Target, the transcriptional regulator MraZ from Algimonas (possibly one domain of it): MFLSTSTNTIDAKGRTSVPSAFRDTVGDDAAIFVWPSMRGEFLEGGGKALMESIQCEIFDRVSDGSLSPEQAEAQQVMLLGEARRLGYDKTGRFVLPEAFRDHAALTDAATFVGLGNRFQIWNPAAHENRKAEMRERVKNTPLVMGIVRPS

Starting design, a 67-residue minibinder: SAKEYYEMHQRVYAMMVAKVKKRFGPDTKEAKKRIKRLRKQYLWMSKWLKKQIKKEEAEEAEEEENN

Co-folded model of the target and the binder:
């Protein structure tokens, strides 16, 4: 599982590091799959199995009618057209494409946020603002132990 | 590669059709309805992927000719 939150620097060539905890989850493949989020100015990512699981979910929702053909087509094309397999070295170093850095407004640092079977990559200041907003929502809503948070 | 993704796409489609047949029974109205939706999406995506495979093959042939 991808867990914890880490902030790593980005150098002038766009190189940054996959957190060591995330590398343990990825294992021997030594690569992450990353794409610009359709829901905001952050990146989404995971291991190679995530791509297959997303396709399973799209088909499942098409079959039960909760996802329209137009919505499914859009999601599949965006995922396939935008996602990149990014290989990293033994210290976790990889190049984050300029288009991805632009989408997430990344300059000299990136915050990696573990979400279980996937992760996100954020501008550090934007993540702090998001975290503060989420804390306000939690104050007014009891947490359910061991269950995925509402959002 | 688009070819590797197309192979995954075929495998996932077959698995999802089998899952619907197992859950609802192969000849029920509900199973037929769901499989029709799956097939429509599968065929659309297959057509798109075949275009991407052809594009990648053309790019590879052009690079080989230039080298």
């Amino acid at each position: 599982m991808f867990l914890s939150t880490s902030t790593n620097t980005i150098d002038a060539k766009g190189r940054t590091s996959v957190p060591s905890a995330f590398r343990d989850t990825v294992g021997d493949d030594a690569a992450i799959f990353v794409w610009p989020s359709m829901r905001g100015e952050f990146l989404e990512g995971g291991g190679k199995a995530l791509m297959e699981s997303i396709q399973c979910e799209i088909f499942d929702r098409v079959s039960d009618g909760s996802l329209s053909p137009e919505q499914a087509e859009a999601q599949q094309v965006m995922l396939l057209g935008e996602a990149r397999r990014l290989g990293y070295d033994k210290t976790g170093r990889f190049v984050l494409p300029e288009a991805f850095r632009d989408h997430a407004a990344l300059t000299d640092a990136a915050t990696f946020v573990g979400l279980g079977n996937r992760f996100q990559i954020w501008n550090p200041a934007a993540h702090e603002n998001r975290k503060a907003e989420m804390r306000e929502r939690v104050k007014n809503t009891p947490l359910v132990m061991g269950i995925v948070r509402p959002s | 590669s688009a070819k590797e993704y197309y192979e995954m796409h075929q495998r996932v489609y077959a698995m999802m059709v089998a899952k619907v047949k197992k859950r609802f029974g192969p000849d029920t109205k509900e199973a037929k309805k769901r499989i029709k939706r799956l097939r429509k999406q599968y065929l659309w995506m297959s057509k798109w992927l075949k275009k991407q495979i052809k594009k990648e093959e053309a790019e590879e042939a052009e690079e080989e000719e230039n080298n």

The site is mostly helical. The binder's first helix lies along target E52, Q55, C56, F59 and D60, while its second reaches from target S63 and D64 across to V77 and L80. Both helices meet target F59.

All structures and binding changes here are computed predictions, not measurements. Each step makes one or more substitutions in the working design, the best binder so far, and is compared with it.

## Step 1: R34→L

Is R34→L predicted to gain binding?

Result: No, it is predicted to lose a great deal.

In the binder's second helix, R34 rests against target S63 and D64. With leucine, the binder cannot be placed reliably at all, so there are no new contacts to compare. A long, positive side chain plausibly suits this polar, acidic spot better than a hydrocarbon. R34 stays.

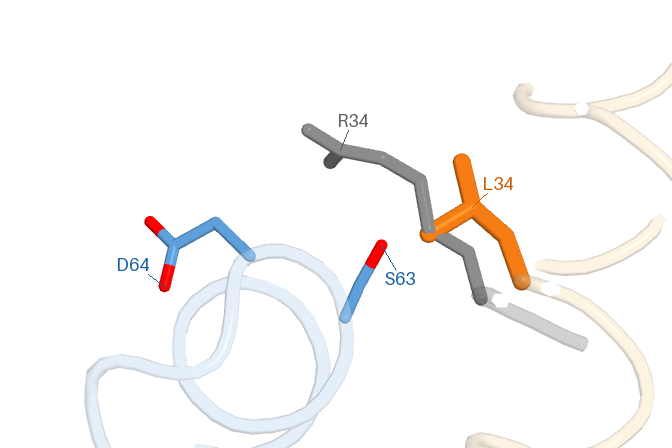
R34→L beside target S63 and D64, with the old side chain gray, the new one orange and target residues blue. Dashes in these pictures mark polar contacts in a single prediction; the text follows the consensus of the predictions, so the two can differ.

## Step 2: R37→N

How does R37→N affect the modelled bound state?

Result: The modelled bound state is destabilised.

One turn along, binder R37 touches target V62 and S63 and hydrogen-bonds to the S63 backbone. Asparagine keeps only the V62 contact, probably because it is too short to reach further. R37 stays.

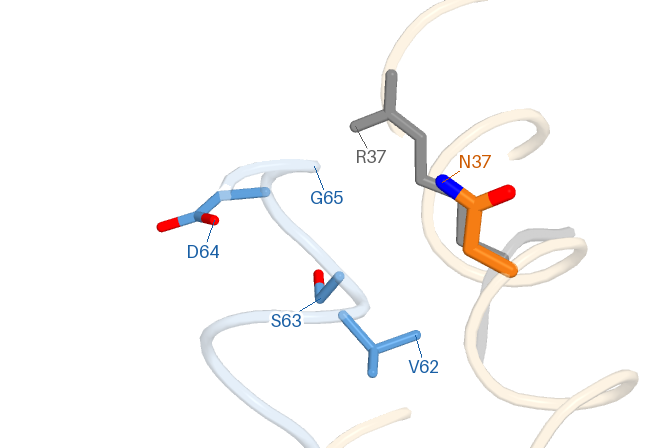
R37→N with target V62, S63, D64 and G65.

## Step 3: S1→M

How does predicted binding shift, if at all, with S1→M?

Result: It shifts upward.

At the binder's N-terminus, serine makes no lasting contact. Methionine reaches target strand residues F33 and R85, and its flexible, nonpolar chain suits both an aromatic ring and an arginine's stem. Binder E4 also gains a salt bridge to target R85, and binder M8 meets target K48 and M51. This wider footprint seems to outweigh contacts lost by the second helix. M1 is carried forward.

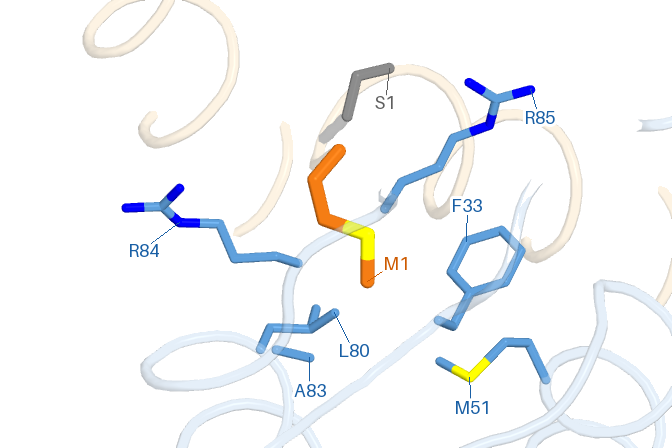
S1→M near target F33, M51, L80 and R85, with the old binder laid onto the new pose.

## Step 4: M45→Y

Is it true that M45→Y is expected to impair recognition of the target?

Result: True, predicted recognition is impaired.

Binder M45, in the second helix, lies against target E73 and Q76. Tyrosine adds a hydrogen bond to the Q76 backbone but leaves E73, and the binder's R34 bond to target S63 disappears. The rigid ring may fit less comfortably than methionine. M45 stays.

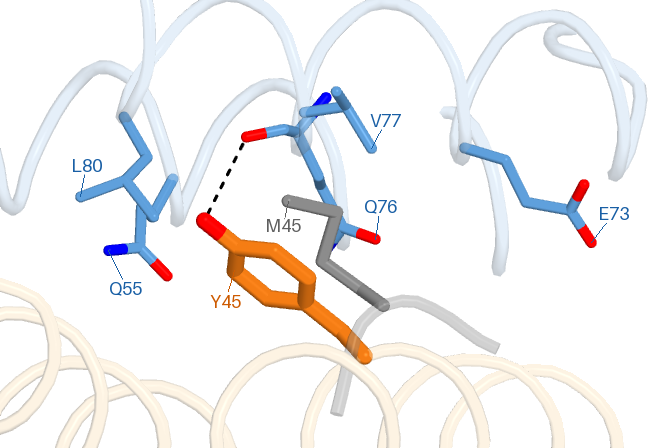
M45→Y with target E73, Q76, V77 and L80.

## Step 5: Y13→F

With Y13→F, is predicted binding stronger or weaker?

Result: Neither; it is about equal.

Either ring at this first-helix position leans on target F59, which suggests that the hydroxyl contributes little. Y13 stays.

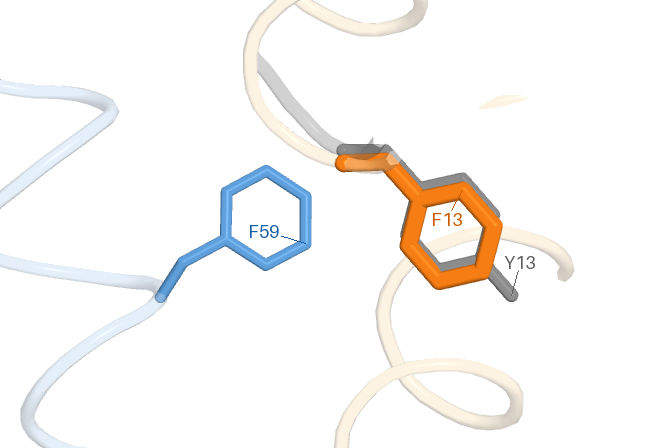
Y13→F beside target F59.

## Step 6: R37→Q

Does R37→Q count as a predicted gain in binding?

Result: No, the predicted loss is large.

Binder R37 now contacts target V62 and G65 and bonds to the S63 backbone. Glutamine only grazes target V62 and P69, and binder R34 loses its hold on target S63 too. That wider loosening may explain why a longer amide does no better than asparagine. R37 stays.

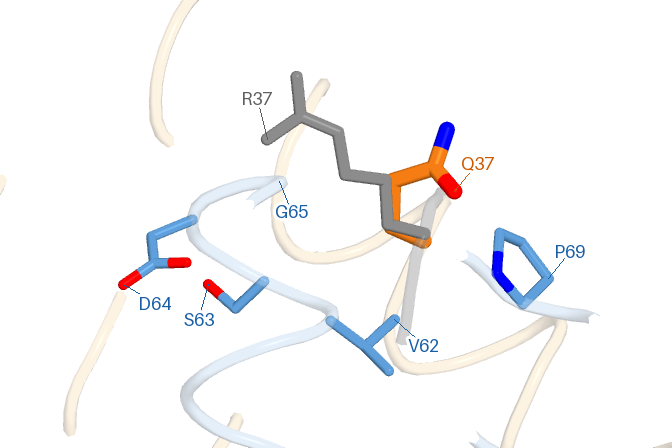
R37→Q with target V62, S63, G65 and P69.

## Step 7: Q41→Y

What is the predicted impact of Q41→Y on the bound state?

Result: The bound state is predicted to be stabilised.

Binder Q41, in the second helix, touches target F59, V62 and P69. Tyrosine keeps these and adds target I58, A72 and E73. The pocket is largely nonpolar, so a broad ring probably fills it better than a slim amide. Binder R37 also gains a bond to the target's V62 backbone. Y41 is carried forward.

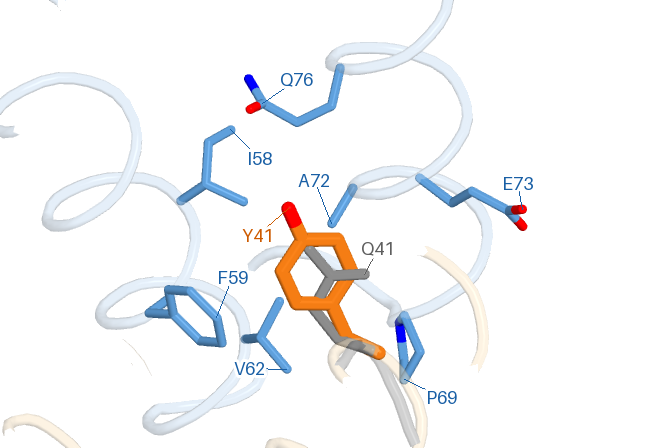
Q41→Y among target I58, F59, V62, P69, A72 and E73.

## Step 8: L49→I

Does L49→I move predicted binding up or down?

Result: It makes no real shift.

Binder L49, further along the second helix, only brushes target L80, and isoleucine has no persistent contact. That light touch appears dispensable when the replacement is similar in size and character. L49 stays.

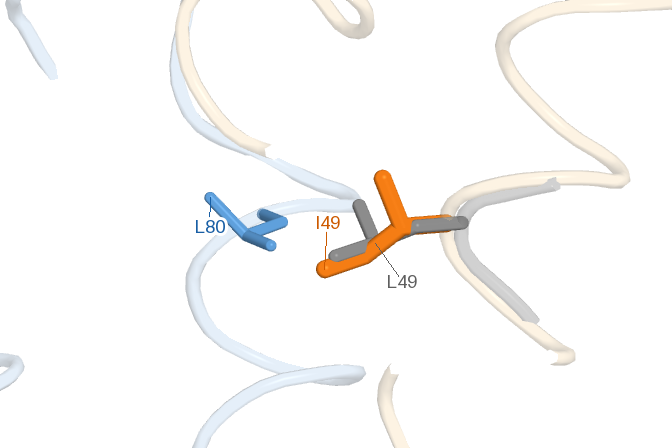
L49→I near target L80.

## Step 9: Y5→E, Y41→S and W44→H

True or false: together, Y5→E, Y41→S and W44→H are expected to impair recognition?

Result: True, the predicted recognition is poorer.

Binder Y5, in the first helix, contacts target M51, Q55 and L80 and hydrogen-bonds to Q55 and Q76; glutamate keeps only L80. Serine at binder position 41 retains just target V62 and P69. Binder W44 covers target P69 and E70, but histidine reaches only E70. Each substitution gives up nonpolar surface, a likely cause, though none can be singled out. All are dropped.

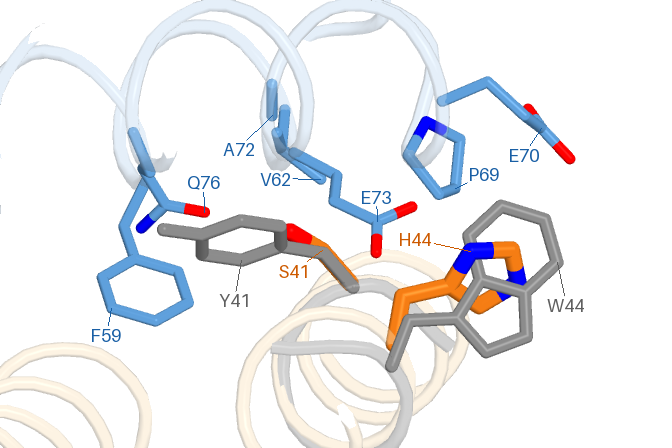
Y41→S and W44→H with target F59, V62, P69, E70 and E73.

## Step 10: R11→L

Which word fits the predicted binding of R11→L, stronger or weaker?

Result: Neither; the two designs are about level.

In the first helix, binder R11 forms a salt bridge with target E52 but also sits near the positive target K48. Leucine stays clear of both, so the lost attraction and the relieved repulsion may cancel. R11 stays.

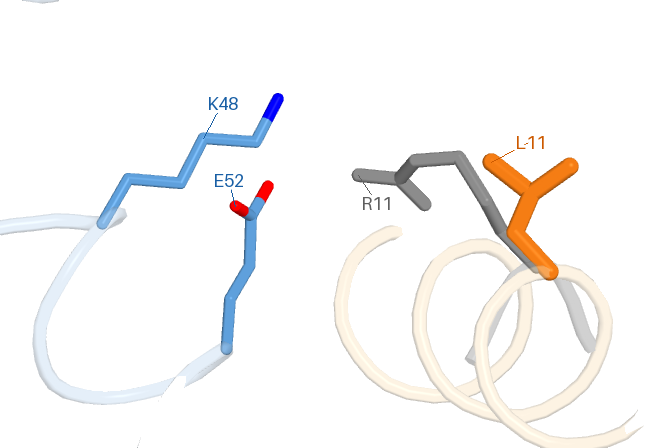
R11→L with target K48 and E52.

## Step 11: E4→D

Should E4→D be expected to gain binding?

Result: No, predicted binding is neutral.

Binder E4, early in the first helix, forms salt bridges with target K48 and R85, close to the like-charged target D29. The shorter aspartate loses K48 but keeps R85 and remains near D29. The R85 pairing may be enough, although other contacts shift too. E4 stays.

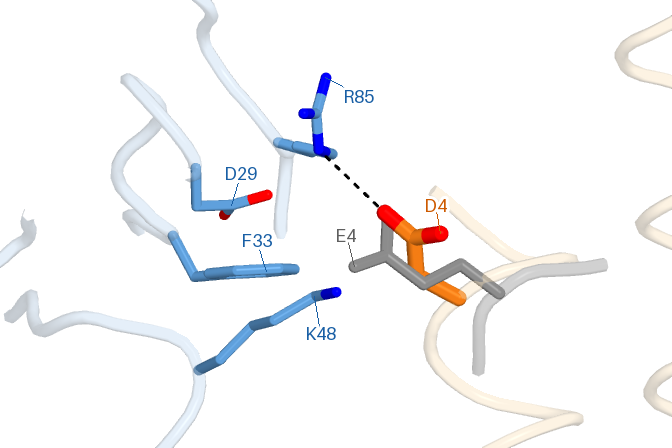
E4→D with target D29, F33, K48 and R85.

## Step 12: R37→Y

How would you characterise the modelled bound state with R37→Y?

Result: Its predicted stability is essentially unaltered.

Binder R37 bonds to the backbone of target V62 and S63. Tyrosine gives this up and rests on target P69, while binder R34 picks up a bond to the S63 backbone. These bonds of R37 thus seem replaceable: a large ring may offer compensation that the amides could not, though those were tested before Y41 arrived. R37 stays.

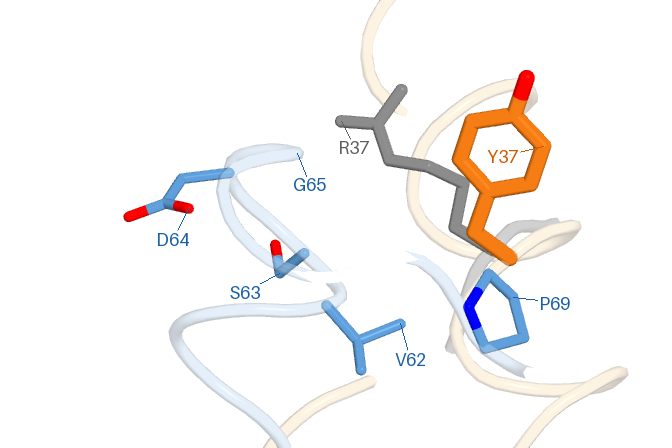
R37→Y with target V62, S63, G65 and P69.

## Step 13: L49→P

Which way, if any, does predicted binding shift with L49→P?

Result: It shifts sharply downward.

Binder proline 49 loses leucine's faint touch on target L80, but so did isoleucine. More tellingly, binder Y5 loses target M51, Q55 and Q76. Proline lacks the backbone NH that a helix needs, so it probably distorts the binder and displaces residues elsewhere. L49 stays.

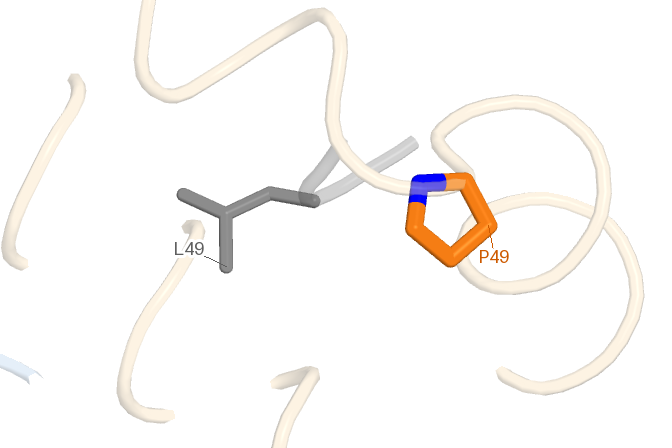
L49→P, with the old binder laid onto the new pose and no target residue close enough to draw.

## Step 14: L49→W

Would it be true to say that L49→W impairs predicted recognition?

Result: Yes, recognition is expected to suffer.

Binder tryptophan 49 only skims target Q76 and L80. Binder Y41 gains a hydrogen bond to target Q76, but binder Y5 loses its own, along with its packing against target Q55. The bulky ring may crowd its neighbours while adding little contact. L49 stays.

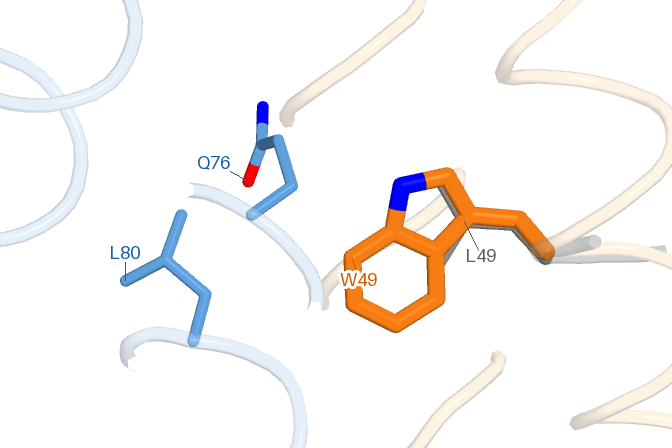
L49→W near target Q76 and L80.

## Step 15: Y5→F

Stronger or weaker: what is predicted for binding with Y5→F?

Result: Neither; it comes out much the same.

Without the hydroxyl, binder position 5 loses its hydrogen bonds to target Q55 and Q76. The ring still contacts target M51 and L80 and now meets F33. Nonpolar packing apparently can stand in for those bonds. Y5 stays.

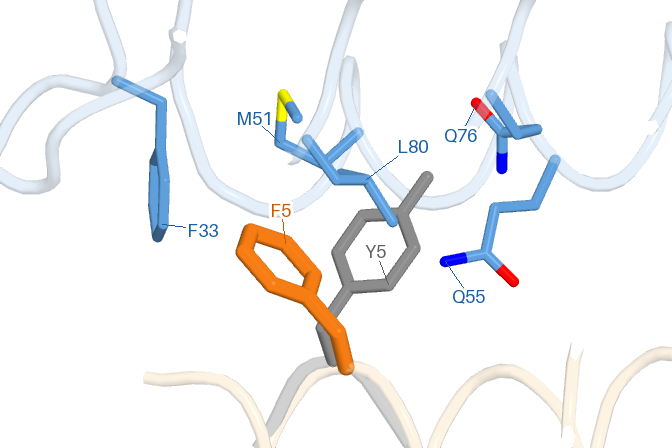
Y5→F with target F33, M51, Q55, Q76 and L80.

## Step 16: L49→K

Is L49→K a gain-of-binding variant in the prediction?

Result: No, it is predicted to lose binding.

Like leucine, binder lysine 49 only brushes target L80. Binder Y5 trades target Q55 and Q76 for F33, but a similar change was harmless with Y5→F, so the contacts do not explain the loss. A charge may be unwelcome where leucine supports the binder's fold. L49 stays.

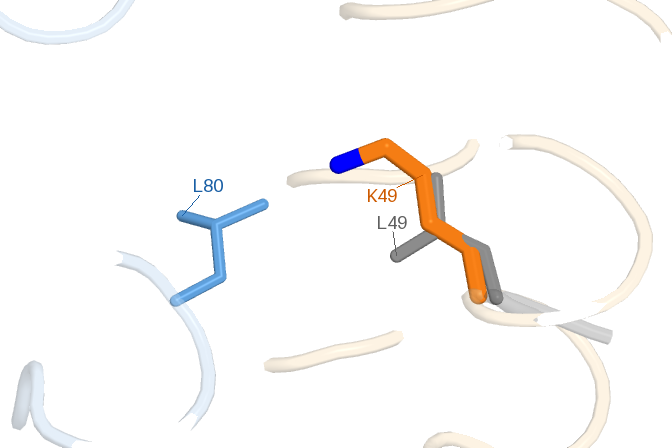
L49→K near target L80.

## Step 17: E4→L, Y5→P and L38→F

What do E4→L, Y5→P and L38→F together do to the modelled bound state?

Result: They are predicted to destabilise it.

Binder leucine 4 touches target F33 and K48 but cannot form salt bridges. Binder proline 5 gives up tyrosine's contacts except for a graze of target L80. In the binder's second helix, F38 meets target F59, V62 and S63, just as L38 does. The first-helix changes look the likelier cause, but this step cannot separate them. All are dropped.

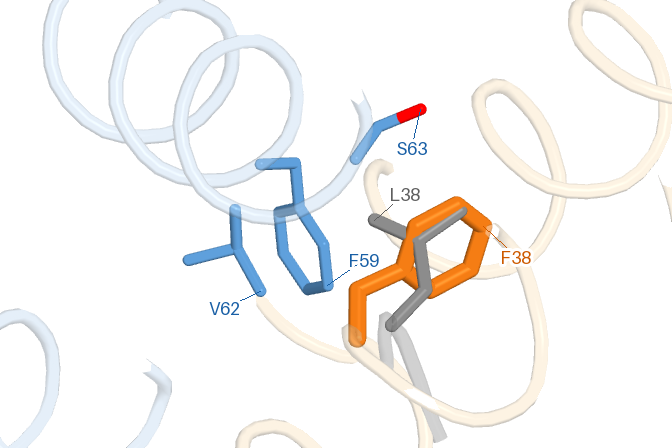
L38→F with target F59, V62 and S63.

## Step 18: R34→K

Can you tell how predicted binding shifts, if at all, with R34→K?

Result: It hardly shifts.

Binder R34 hydrogen-bonds to target S63 and lies against S63 and D64. Lysine loses that packing but bonds to the S63 backbone. Set beside the leucine result on the starting design, this suggests that a long, positive hydrogen-bond donor is what matters. R34 stays.

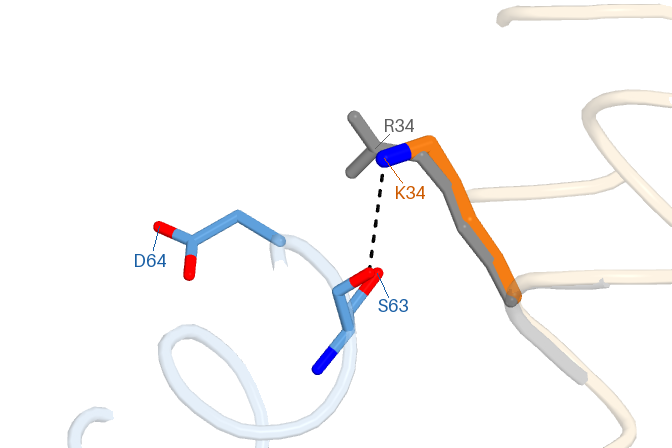
R34→K with target S63 and D64.

## Step 19: Y5→M, H9→Q and W44→L

Y5→M, H9→Q and W44→L together are expected to impair recognition: true?

Result: Not true; predicted recognition improves.

Binder M5 loses tyrosine's bond to target Q76 but nestles against target F33, M51 and L80, and its backbone bonds to Q55. Binder Q9, in the first helix, keeps histidine's contact with target F59 and also bonds to Q55 through its backbone. Binder L44 retains target P69 and E70 and adds E73, while binder M1 regains target F33. Smaller or more flexible side chains may let the helices settle closer, but no single substitution can take the credit. All are carried forward.

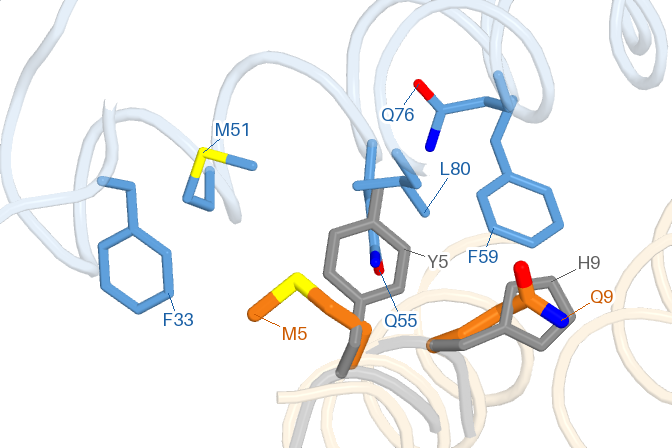
Y5→M and H9→Q with target F33, M51, Q55, F59, Q76 and L80.

## What this target wants

The best design overall carries S1→M, Y5→M, H9→Q, Q41→Y and W44→L. It is predicted to bind far better than the start, with a confidently modelled interface.

Final design: MAKEMYEMQQRVYAMMVAKVKKRFGPDTKEAKKRIKRLRKYYLLMSKWLKKQIKKEEAEEAEEEENN

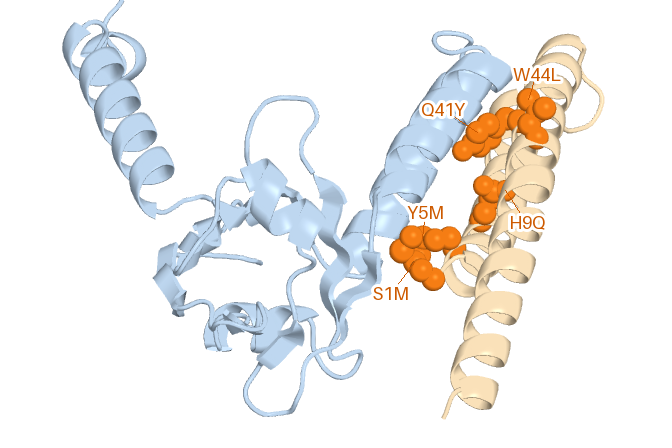
The whole final complex, with the target pale blue, the binder pale orange and side chains that differ from the start as orange spheres.

The predictions favor broad nonpolar coverage. The clearest gains come from methionine at binder position 1, reaching the target's strands, and tyrosine at 41, filling the pocket around target I58, F59, V62 and A72. Binder position 5 suits methionine or an aromatic ring against target M51 and L80. Binder V12, Y13, M16, L38 and Y42 surround target F59, while L44, M45 and W48 cover the target from P69 to G81. Several of these were never varied, so their support comes from contacts alone.

At the polar edges, the predictions favor arginine or lysine at binder position 34 and arginine or tyrosine at 37. Either acid serves at 4, opposite target R85, whereas the salt bridge from 11 appears optional.

They argue against leucine at binder position 34, amides at 37, tyrosine at 45, and shrinking positions 5, 41 and 44 together to polar side chains. Although binder position 49 hardly meets the target, they favor leucine or isoleucine there over tryptophan, lysine and especially proline.